Engineer: The target is an NAD(P)H-dependent FMN reductase from Actinomycetota.

Target sequence: MTTTTAPVPLRLAVVTGSSRSGRYAPAVTRWFVDAVGDRADLELDVLDVADLELPADGPALPPRSGQYDAPAAALAARLSAADAFVLVVPEYNHGYPAALKHAIDATYWEWAAKPVGFVSYGGAFGGVRAVEQLRQVVVELHGTTVRDQVAVPAVYAAFDQEGRARGEVPVIGDLDALLDQLLWWGRALRAARAEVPYAA

Starting minibinder: MSEVSDEELEAAAAELSDEQRERYNELFNELLKRAVAENGDSYYGTAQYPQERSEGLYAVIQSMLNPDGNDSAEEKL

This is the structural model for those sequences.
């Protein structure tokens, strides 16, 4: 055959993982979305944890049951539709934000058999310590984290008050490698889930 | 001695003018490119401890805020 059918775009949920007032998460997310650009192989769904209306006390039913109250059901539907995830995450006190964990803890099976990548930010280390803690969380959710990541060190100098880059955004890591790994794993696992539903 | 935390760096940087932040960003990117050239793309491959990097960044900010000072802050990055 001399022609090939273009692959179905990978549905990538971009989760903005901070809810603090004055946070840099929206600027870093916008930068990431702009850097991805209009690629035909990716379809982005930007989900900001600050916009979620989850119960403060957590879910009424165990998320592993697959039964959700209405706010968690809405979140779960968006996560379920994704083939892959990028978590945009700051480092707070060497860890990741409580608001991100709250969103994760409201869901469960929507992450299973899917790859997760990271865009972190912060001070001197660009948030990489928070990422290491999140890798353990992803393992519990039956997901897998990809090897490459992107970190934005010195984020406080990279963006103005409107969230625009002041110049070149400082970056550690290889964005193309991160995206290539998400595509490779995401397509492989999407095909696998279509043939045999993931069962744990 | 106490380490310079990410919060302390951010607080110090908040005192910089927009023009000073632009110059800081340019300097930081140049030093980052050198660090990557010496150590590879992996942030985990740098030879510097987090404490030493944070202290160097803090000193640069303080030098910008107090240009008459006796600091050689850029040499510490």
């Amino acid at each position: 055959m001399t022609t090939t059918t273009a692959p179905v775009p990978l549905r990538l949920a971009v989760v903005t993982g901070s809810s603090r007032s004055g946070r840099y998460a929206p600027a870093v997310t916008r930068w990431f979305v702009d850097a991805v650009g209009d690629r035909a192989d990716l379809e982005l769904d930007v989900l900001d944890v600050a916009d979620l209306e989850l119960p403060a006390d957590g879910p009424a039913l165990p998320p592993r049951s697959g039964q959700y109250d209405a706010p968690a059901a809405a979140l779960a539907a968006r996560l379920s539709a994704a083939d892959a995830f990028v978590l945009v995450v700051p480092e707070y006190n060497h860890g990741y934000p409580a608001a991100l964990k709250h969103a994760i803890d409201a869901t469960y099976w929507e992450w299973a058999a899917k790859p997760v990548g990271f865009v972190s930010y912060g001070g001197a280390f660009g948030g990489v310590r928070a990422v290491e803690q999140l890798r353990q969380v992803v393992v519990e959710l039956h997901g897998t984290t990809v090897r490459d990541q992107v970190a934005v060190p010195a984020v406080y100098a990279a963006f103005d008050q409107e969230g625009r880059a002041r110049g070149e955004v400082p970056v550690i890591g290889d964005l193309d490698a991160l995206l290539d790994q998400l595509l490779w794993w995401g397509r492989a696992l999407r095909a696998a889930r279509a043939e045999v539903p993931y069962a744990a | 001695m106490s380490e310079v935390s990410d919060e302390e760096l951010e607080a110090a940087a908040a005192e910089l003018s927009d023009e000073q932040r632009e110059r800081y960003n340019e300097l930081f990117n140049e030093l980052l490119k050198r660090a990557v050239a010496e150590n590879g793309d992996s942030y985990y491959g740098t030879a510097q401890y987090p404490q030493e990097r944070s202290e160097g960044l803090y000193a640069v900010i303080q030098s910008m805020l107090n240009p008459d000072g006796n600091d050689s802050a850029e040499e510490k990055l």

Analyst: Every complex discussed here is modelled, and every outcome is predicted rather than measured.

Engineer: What does valine in place of the binder's Tyr43 do?

Analyst: It is predicted to be harmless, with no real gain, so the parent sequence stays. Both side chains reach from helix 3 to target Ile172, which suggests that a smaller hydrophobic group can supply this contact.

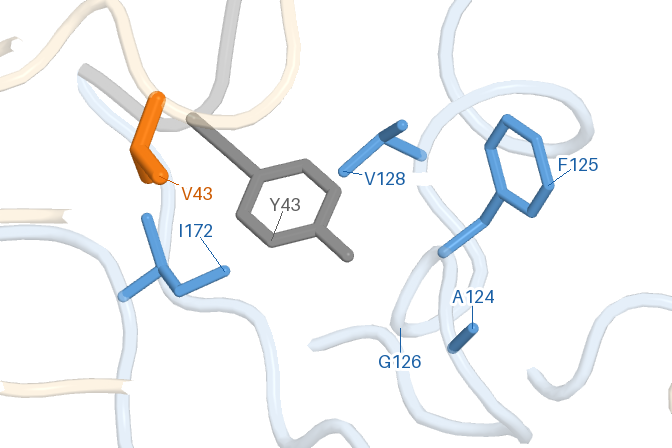
Valine (orange) in place of Tyr43 (gray), with target residues including Val128 and Ile172 in blue. In every panel, a dashed line is a polar contact in that particular model; some don't hold up in repeat predictions, and the text doesn't count them.

Engineer: And arginine in place of Leu57, in the same helix?

Analyst: That replacement is predicted to be harmful. Leucine rests against target Ala124, whereas the variant has no reliable bound position. A long, charged side chain probably suits that small nonpolar contact poorly.

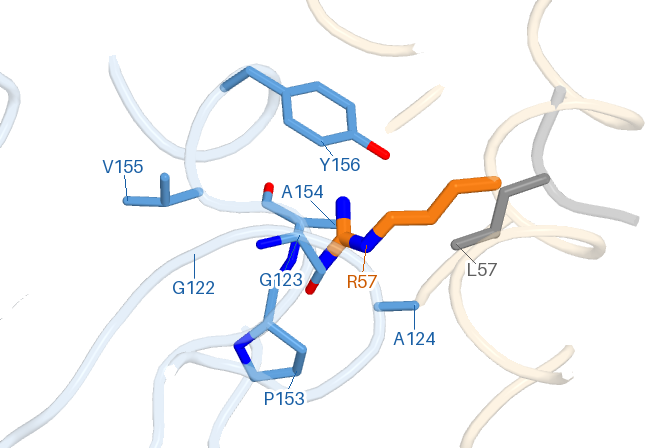
Arginine in place of Leu57, overlaid on the parent's pose near target Ala124 and Tyr156.

Engineer: What about tyrosine in place of Lys33, in helix 2?

Analyst: The prediction is that it is harmful. Lysine forms a salt bridge with target Glu168, which neutral tyrosine cannot make. That loss may be why the variant's placement becomes uncertain.

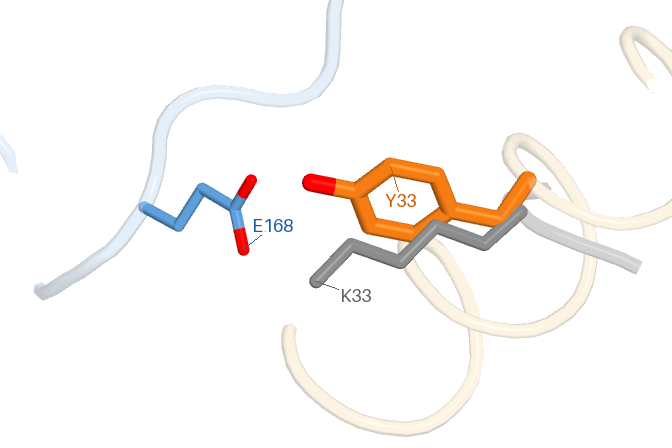
Tyrosine in place of Lys33, overlaid on the parent's pose beside target Glu168.

Engineer: How does phenylalanine in place of the binder's Tyr24 fare?

Analyst: It comes out as harmless, about level with the parent sequence, and is not kept. This helix 2 ring loses its hydrogen bond and packing with target Tyr156 but still meets target Ala157, while binder Tyr44 gains contact with target Gln149. The hydroxyl seems dispensable.

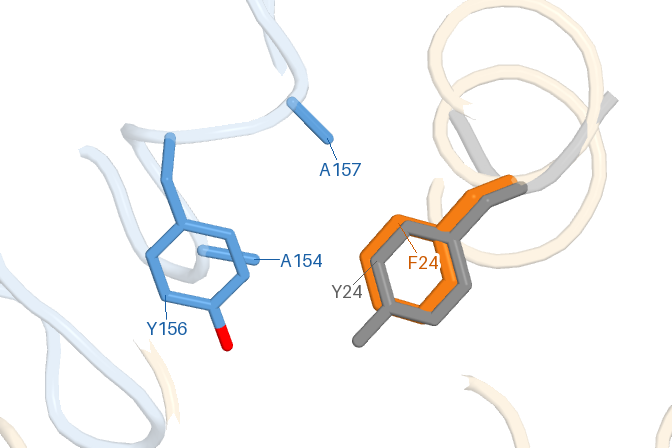
Phenylalanine in place of binder Tyr24, near target Tyr156 and Ala157.

Engineer: Suppose we have glutamate in place of Tyr43?

Analyst: This is predicted to be harmful, and the variant has no dependable binding arrangement. Since valine is tolerated, the likely trouble is a negative charge beside the target's nonpolar Ile172.

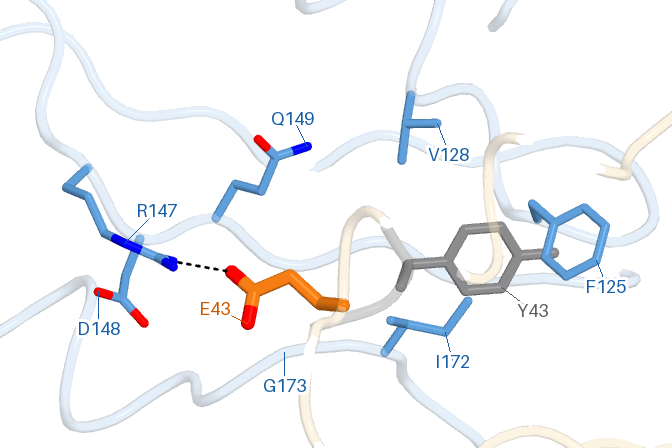
Glutamate in place of Tyr43, near target Arg147, Asp148 and Ile172.

Engineer: And leucine in place of Tyr49, in helix 3?

Analyst: Harmful, according to the prediction. The tyrosine only grazes target Phe125, so its contacts do little to explain why the variant cannot be placed reliably.

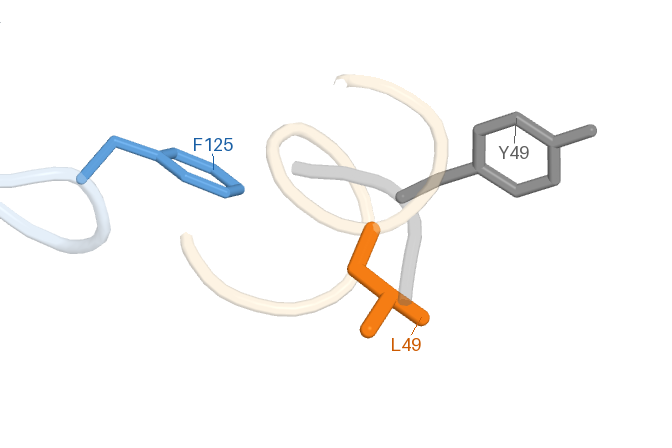
Leucine in place of Tyr49, beside target Phe125.

Engineer: What happens with histidine in place of Asn25, in helix 2?

Analyst: It is predicted to be harmless but no better, so asparagine stays. Histidine preserves the hydrogen bond to the backbone of target Glu168 and adds packing against target Ala157, Ala158 and Arg166. Elsewhere, binder Glu7 gains a hydrogen bond to the backbone of target Asn93, and binder Asn29 leaves target Pro170. Extra contacts need not improve a design.

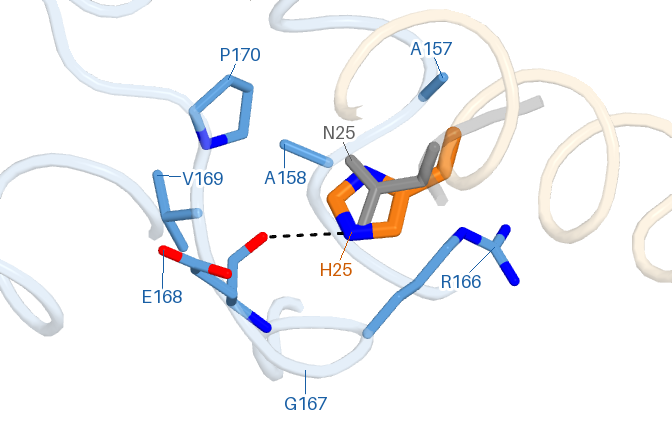
Histidine in place of Asn25, near target Ala157, Arg166 and Glu168.

Engineer: What about histidine in place of Asp41?

Analyst: This replacement is predicted to be helpful, and the variant becomes the parent sequence. Neither residue steadily touches the target from this loop. Binder Asn25 gains a hydrogen bond to the backbone of target Ala158, so the benefit may be indirect, but its cause is unclear.

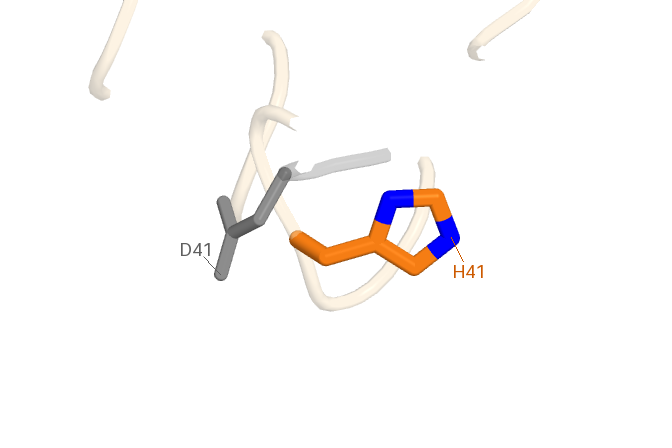
Histidine in place of Asp41, with no target residue close enough to show.

Engineer: And tryptophan in place of the binder's Tyr24?

Analyst: It is predicted to be very harmful. In the current parent, tyrosine lies against target Ala157; with tryptophan, no convincing complex emerges. The double ring may be too bulky where a single ring fits.

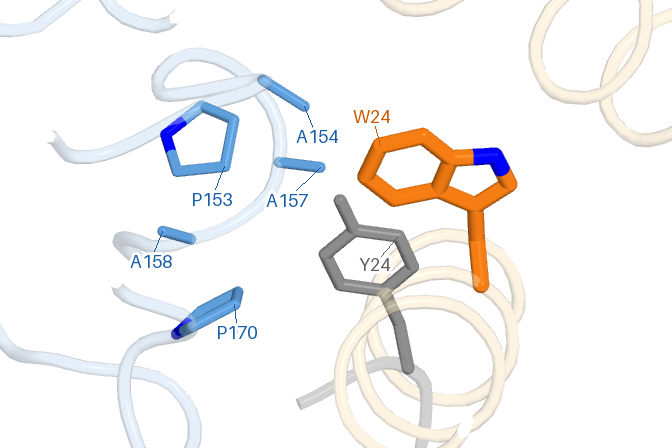
Tryptophan in place of binder Tyr24, near target Ala154 and Ala157.

Engineer: What does asparagine in place of Ser42 do?

Analyst: The predicted effect is severely harmful. This loop serine hydrogen-bonds to the backbone of target Gly173, and the variant's docking is uncertain. Asparagine is also polar, but perhaps too large for so close an approach.

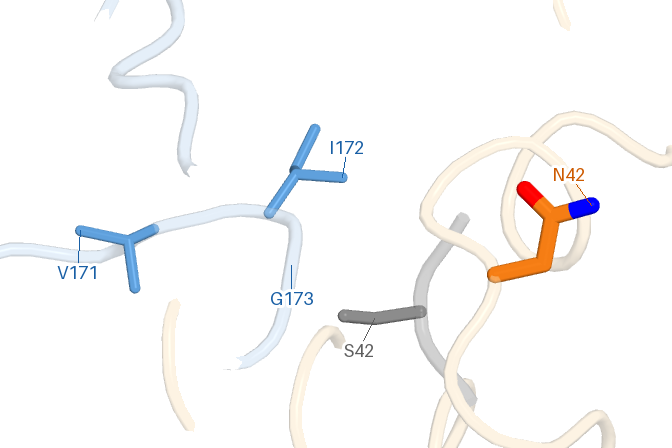
Asparagine in place of Ser42, overlaid on the parent's pose near target Ile172 and Gly173.

Engineer: How about glutamine in place of Asp18, in helix 2?

Analyst: That is predicted to be very harmful, leaving no trustworthy bound arrangement. Aspartate lies against target Arg166 and forms a salt bridge with it. That attraction apparently outweighs any repulsion from nearby target Asp160.

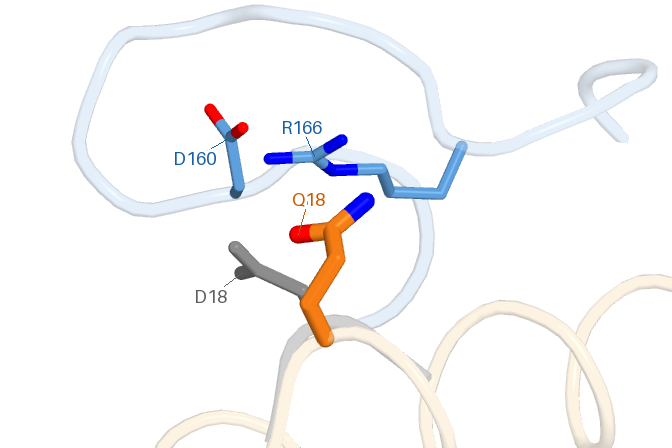
Glutamine in place of Asp18, overlaid on the parent's pose near target Asp160 and Arg166.

Engineer: And tyrosine in place of Phe28, further along that helix?

Analyst: Strongly harmful is the prediction. Phenylalanine sits against target Pro153 and Pro170, while the variant finds no clear position. The added hydroxyl may crowd this nonpolar patch or be buried without a partner.

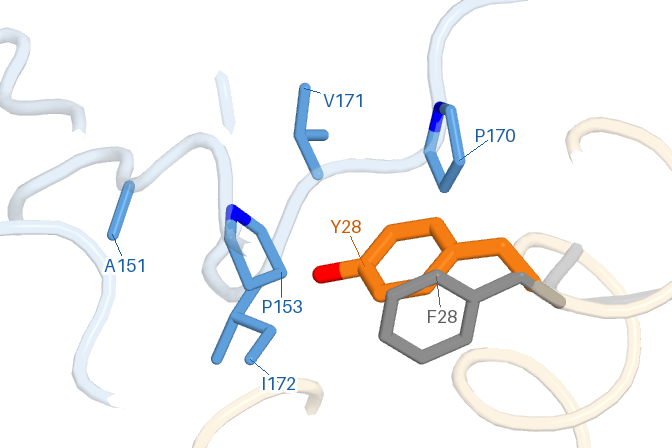
Tyrosine in place of Phe28, overlaid on the parent's pose near target Pro153 and Pro170.

Engineer: What about lysine in place of the binder's Tyr24?

Analyst: It is predicted to be very harmful. A flexible, charged chain replaces the ring on target Ala157, and the binding geometry becomes uncertain. Together with phenylalanine and tryptophan, this points to a preference for a single aromatic ring.

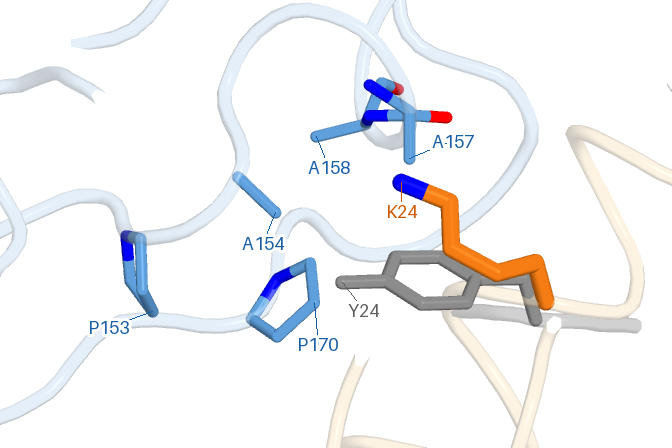
Lysine in place of binder Tyr24, overlaid on the parent's pose near target Ala154 and Ala157.

Engineer: How does leucine in place of Pro50 fare?

Analyst: It is predicted to be very helpful and joins His41 in the parent sequence. Proline touches target Phe125, whereas leucine meets target Pro153 and the binder shifts. Binder Glu10 gains a hydrogen bond to the target's Tyr24, and the binder's own Tyr24 regains one to target Tyr156.

Binder Asp18 moves away from the like charge of target Asp160, though it loses packing against target Arg166. Binder Ala13 also leaves target Ala157, and binder Arg21 approaches the positive charge of Arg166. Leucine may steady helix 3, since proline lacks a backbone hydrogen-bond donor, but no single contact clearly accounts for the gain.

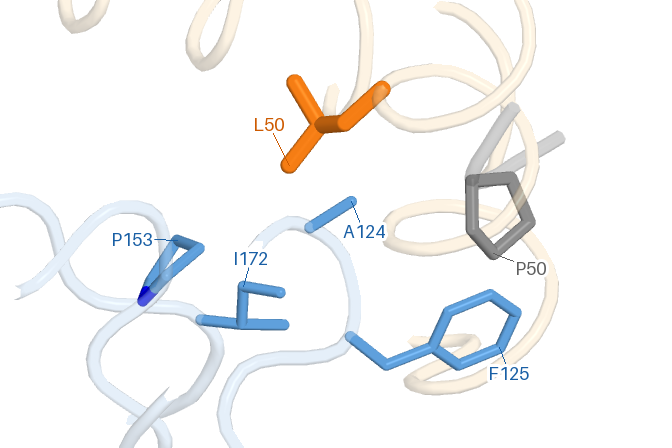
Leucine in place of Pro50, near target Phe125 and Pro153.

Engineer: And lysine in place of Asn29, in helix 2?

Analyst: The replacement is predicted to be harmful. Lysine keeps the contact with target Pro170 and the hydrogen bond to the backbone of target Glu168, but no longer packs against Glu168. Binder Asn25 also switches its backbone partner from target Glu168 to Arg166. The shorter amide probably fits this network better.

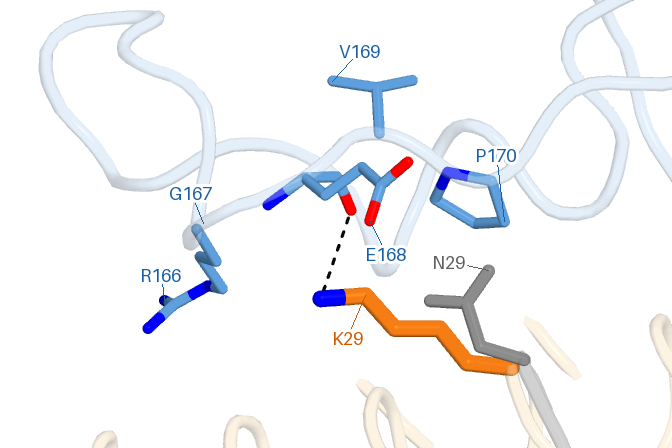
Lysine in place of Asn29, near target Glu168 and Pro170.

Engineer: What does glutamate in place of Asp18 do?

Analyst: It is predicted to be harmless, changing little, and aspartate stays. Either acid forms the salt bridge with target Arg166. Given the glutamine result, charge seems to matter more than length.

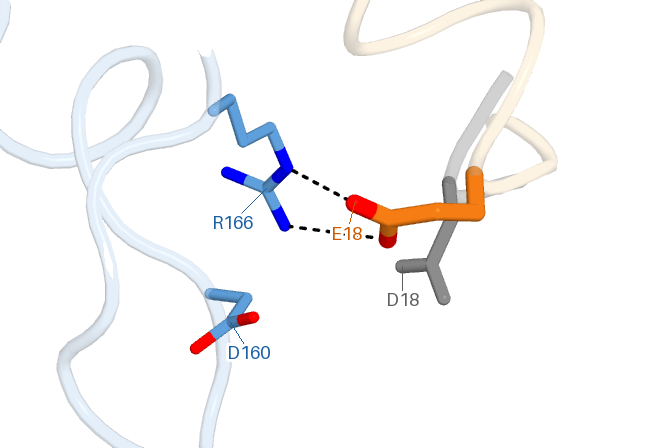
Glutamate in place of Asp18, near target Asp160 and Arg166.

Engineer: How about leucine in place of Arg21, in helix 2?

Analyst: This one is predicted to be helpful and enters the parent sequence. Arginine lies against target Arg166, bringing positive charges together. Leucine keeps that packing and also reaches target Ala157, plausibly trading repulsion for hydrophobic contact.

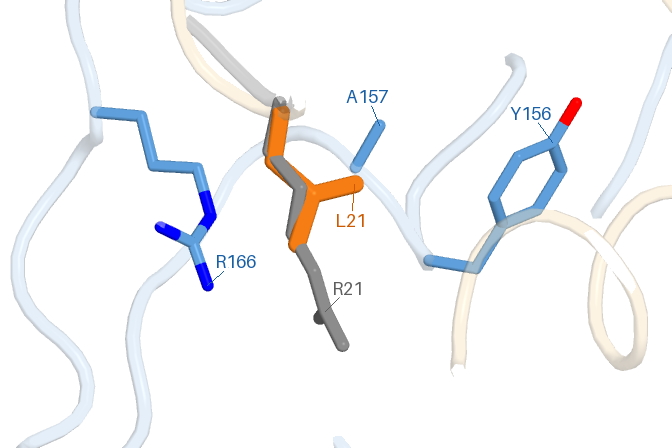
Leucine in place of Arg21, near target Ala157 and Arg166.

Engineer: And glutamine in place of Tyr43?

Analyst: It is predicted to be harmful. By now tyrosine touches target Val128, Gln149, Ile172 and Gly173, and hydrogen-bonds to target Arg147 and the Gln149 backbone. Glutamine loses the Val128 and Arg147 interactions, and binder Tyr44 loses contact with target Arg129. As with glutamate, a polar chain seems a poor substitute for a hydrophobic surface.

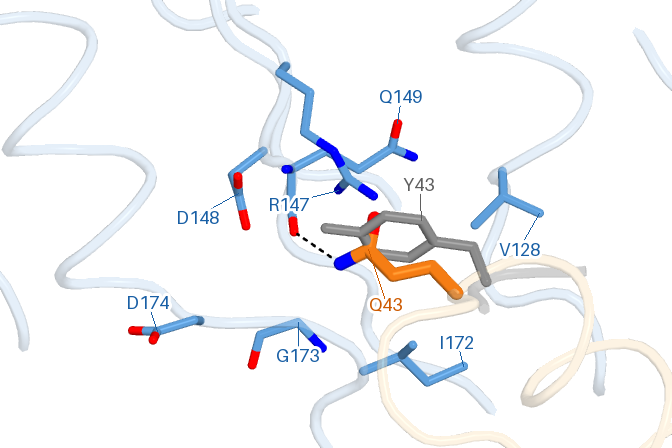
Glutamine in place of Tyr43, near target Val128, Arg147 and Gln149.

Engineer: Which design is best overall?

Analyst: The one with histidine in place of Asp41, leucine in place of Pro50 and leucine in place of Arg21. It is predicted to be far better than the start, with a confidently modelled interface.

Final sequence: MSEVSDEELEAAAAELSDEQLERYNELFNELLKRAVAENGHSYYGTAQYLQERSEGLYAVIQSMLNPDGNDSAEEKL

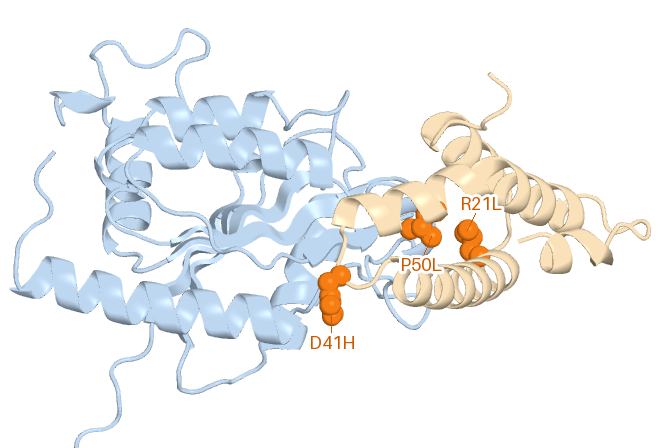
The final complex, with the target pale blue, the binder pale orange and the changed side chains as orange spheres.

Engineer: What does this target want from a binder?

Analyst: The predictions favor hydrophobic packing framed by specific polar contacts. On helix 2, that means leucine at 21 and tyrosine or phenylalanine at 24 against target Ala157, and phenylalanine at 28 against target Pro153 and Pro170. An acid at 18 pairs with target Arg166, while binder Asn25 and Asn29 hold the backbone of target Glu168. In the loop, they favor histidine at 41 and a small serine at 42. On helix 3, they favor leucine at 50 against target Pro153 and tyrosine at 43 against target Ile172, though valine is tolerated there in the starting design.

They disfavor a positive charge beside target Arg166, a neutral amide at 18, tryptophan or lysine at 24, a hydroxyl at 28, lysine at 29, and glutamate or glutamine at 43. They also favor keeping binder Lys33, Tyr49 and Leu57, although each case rests on a single replacement.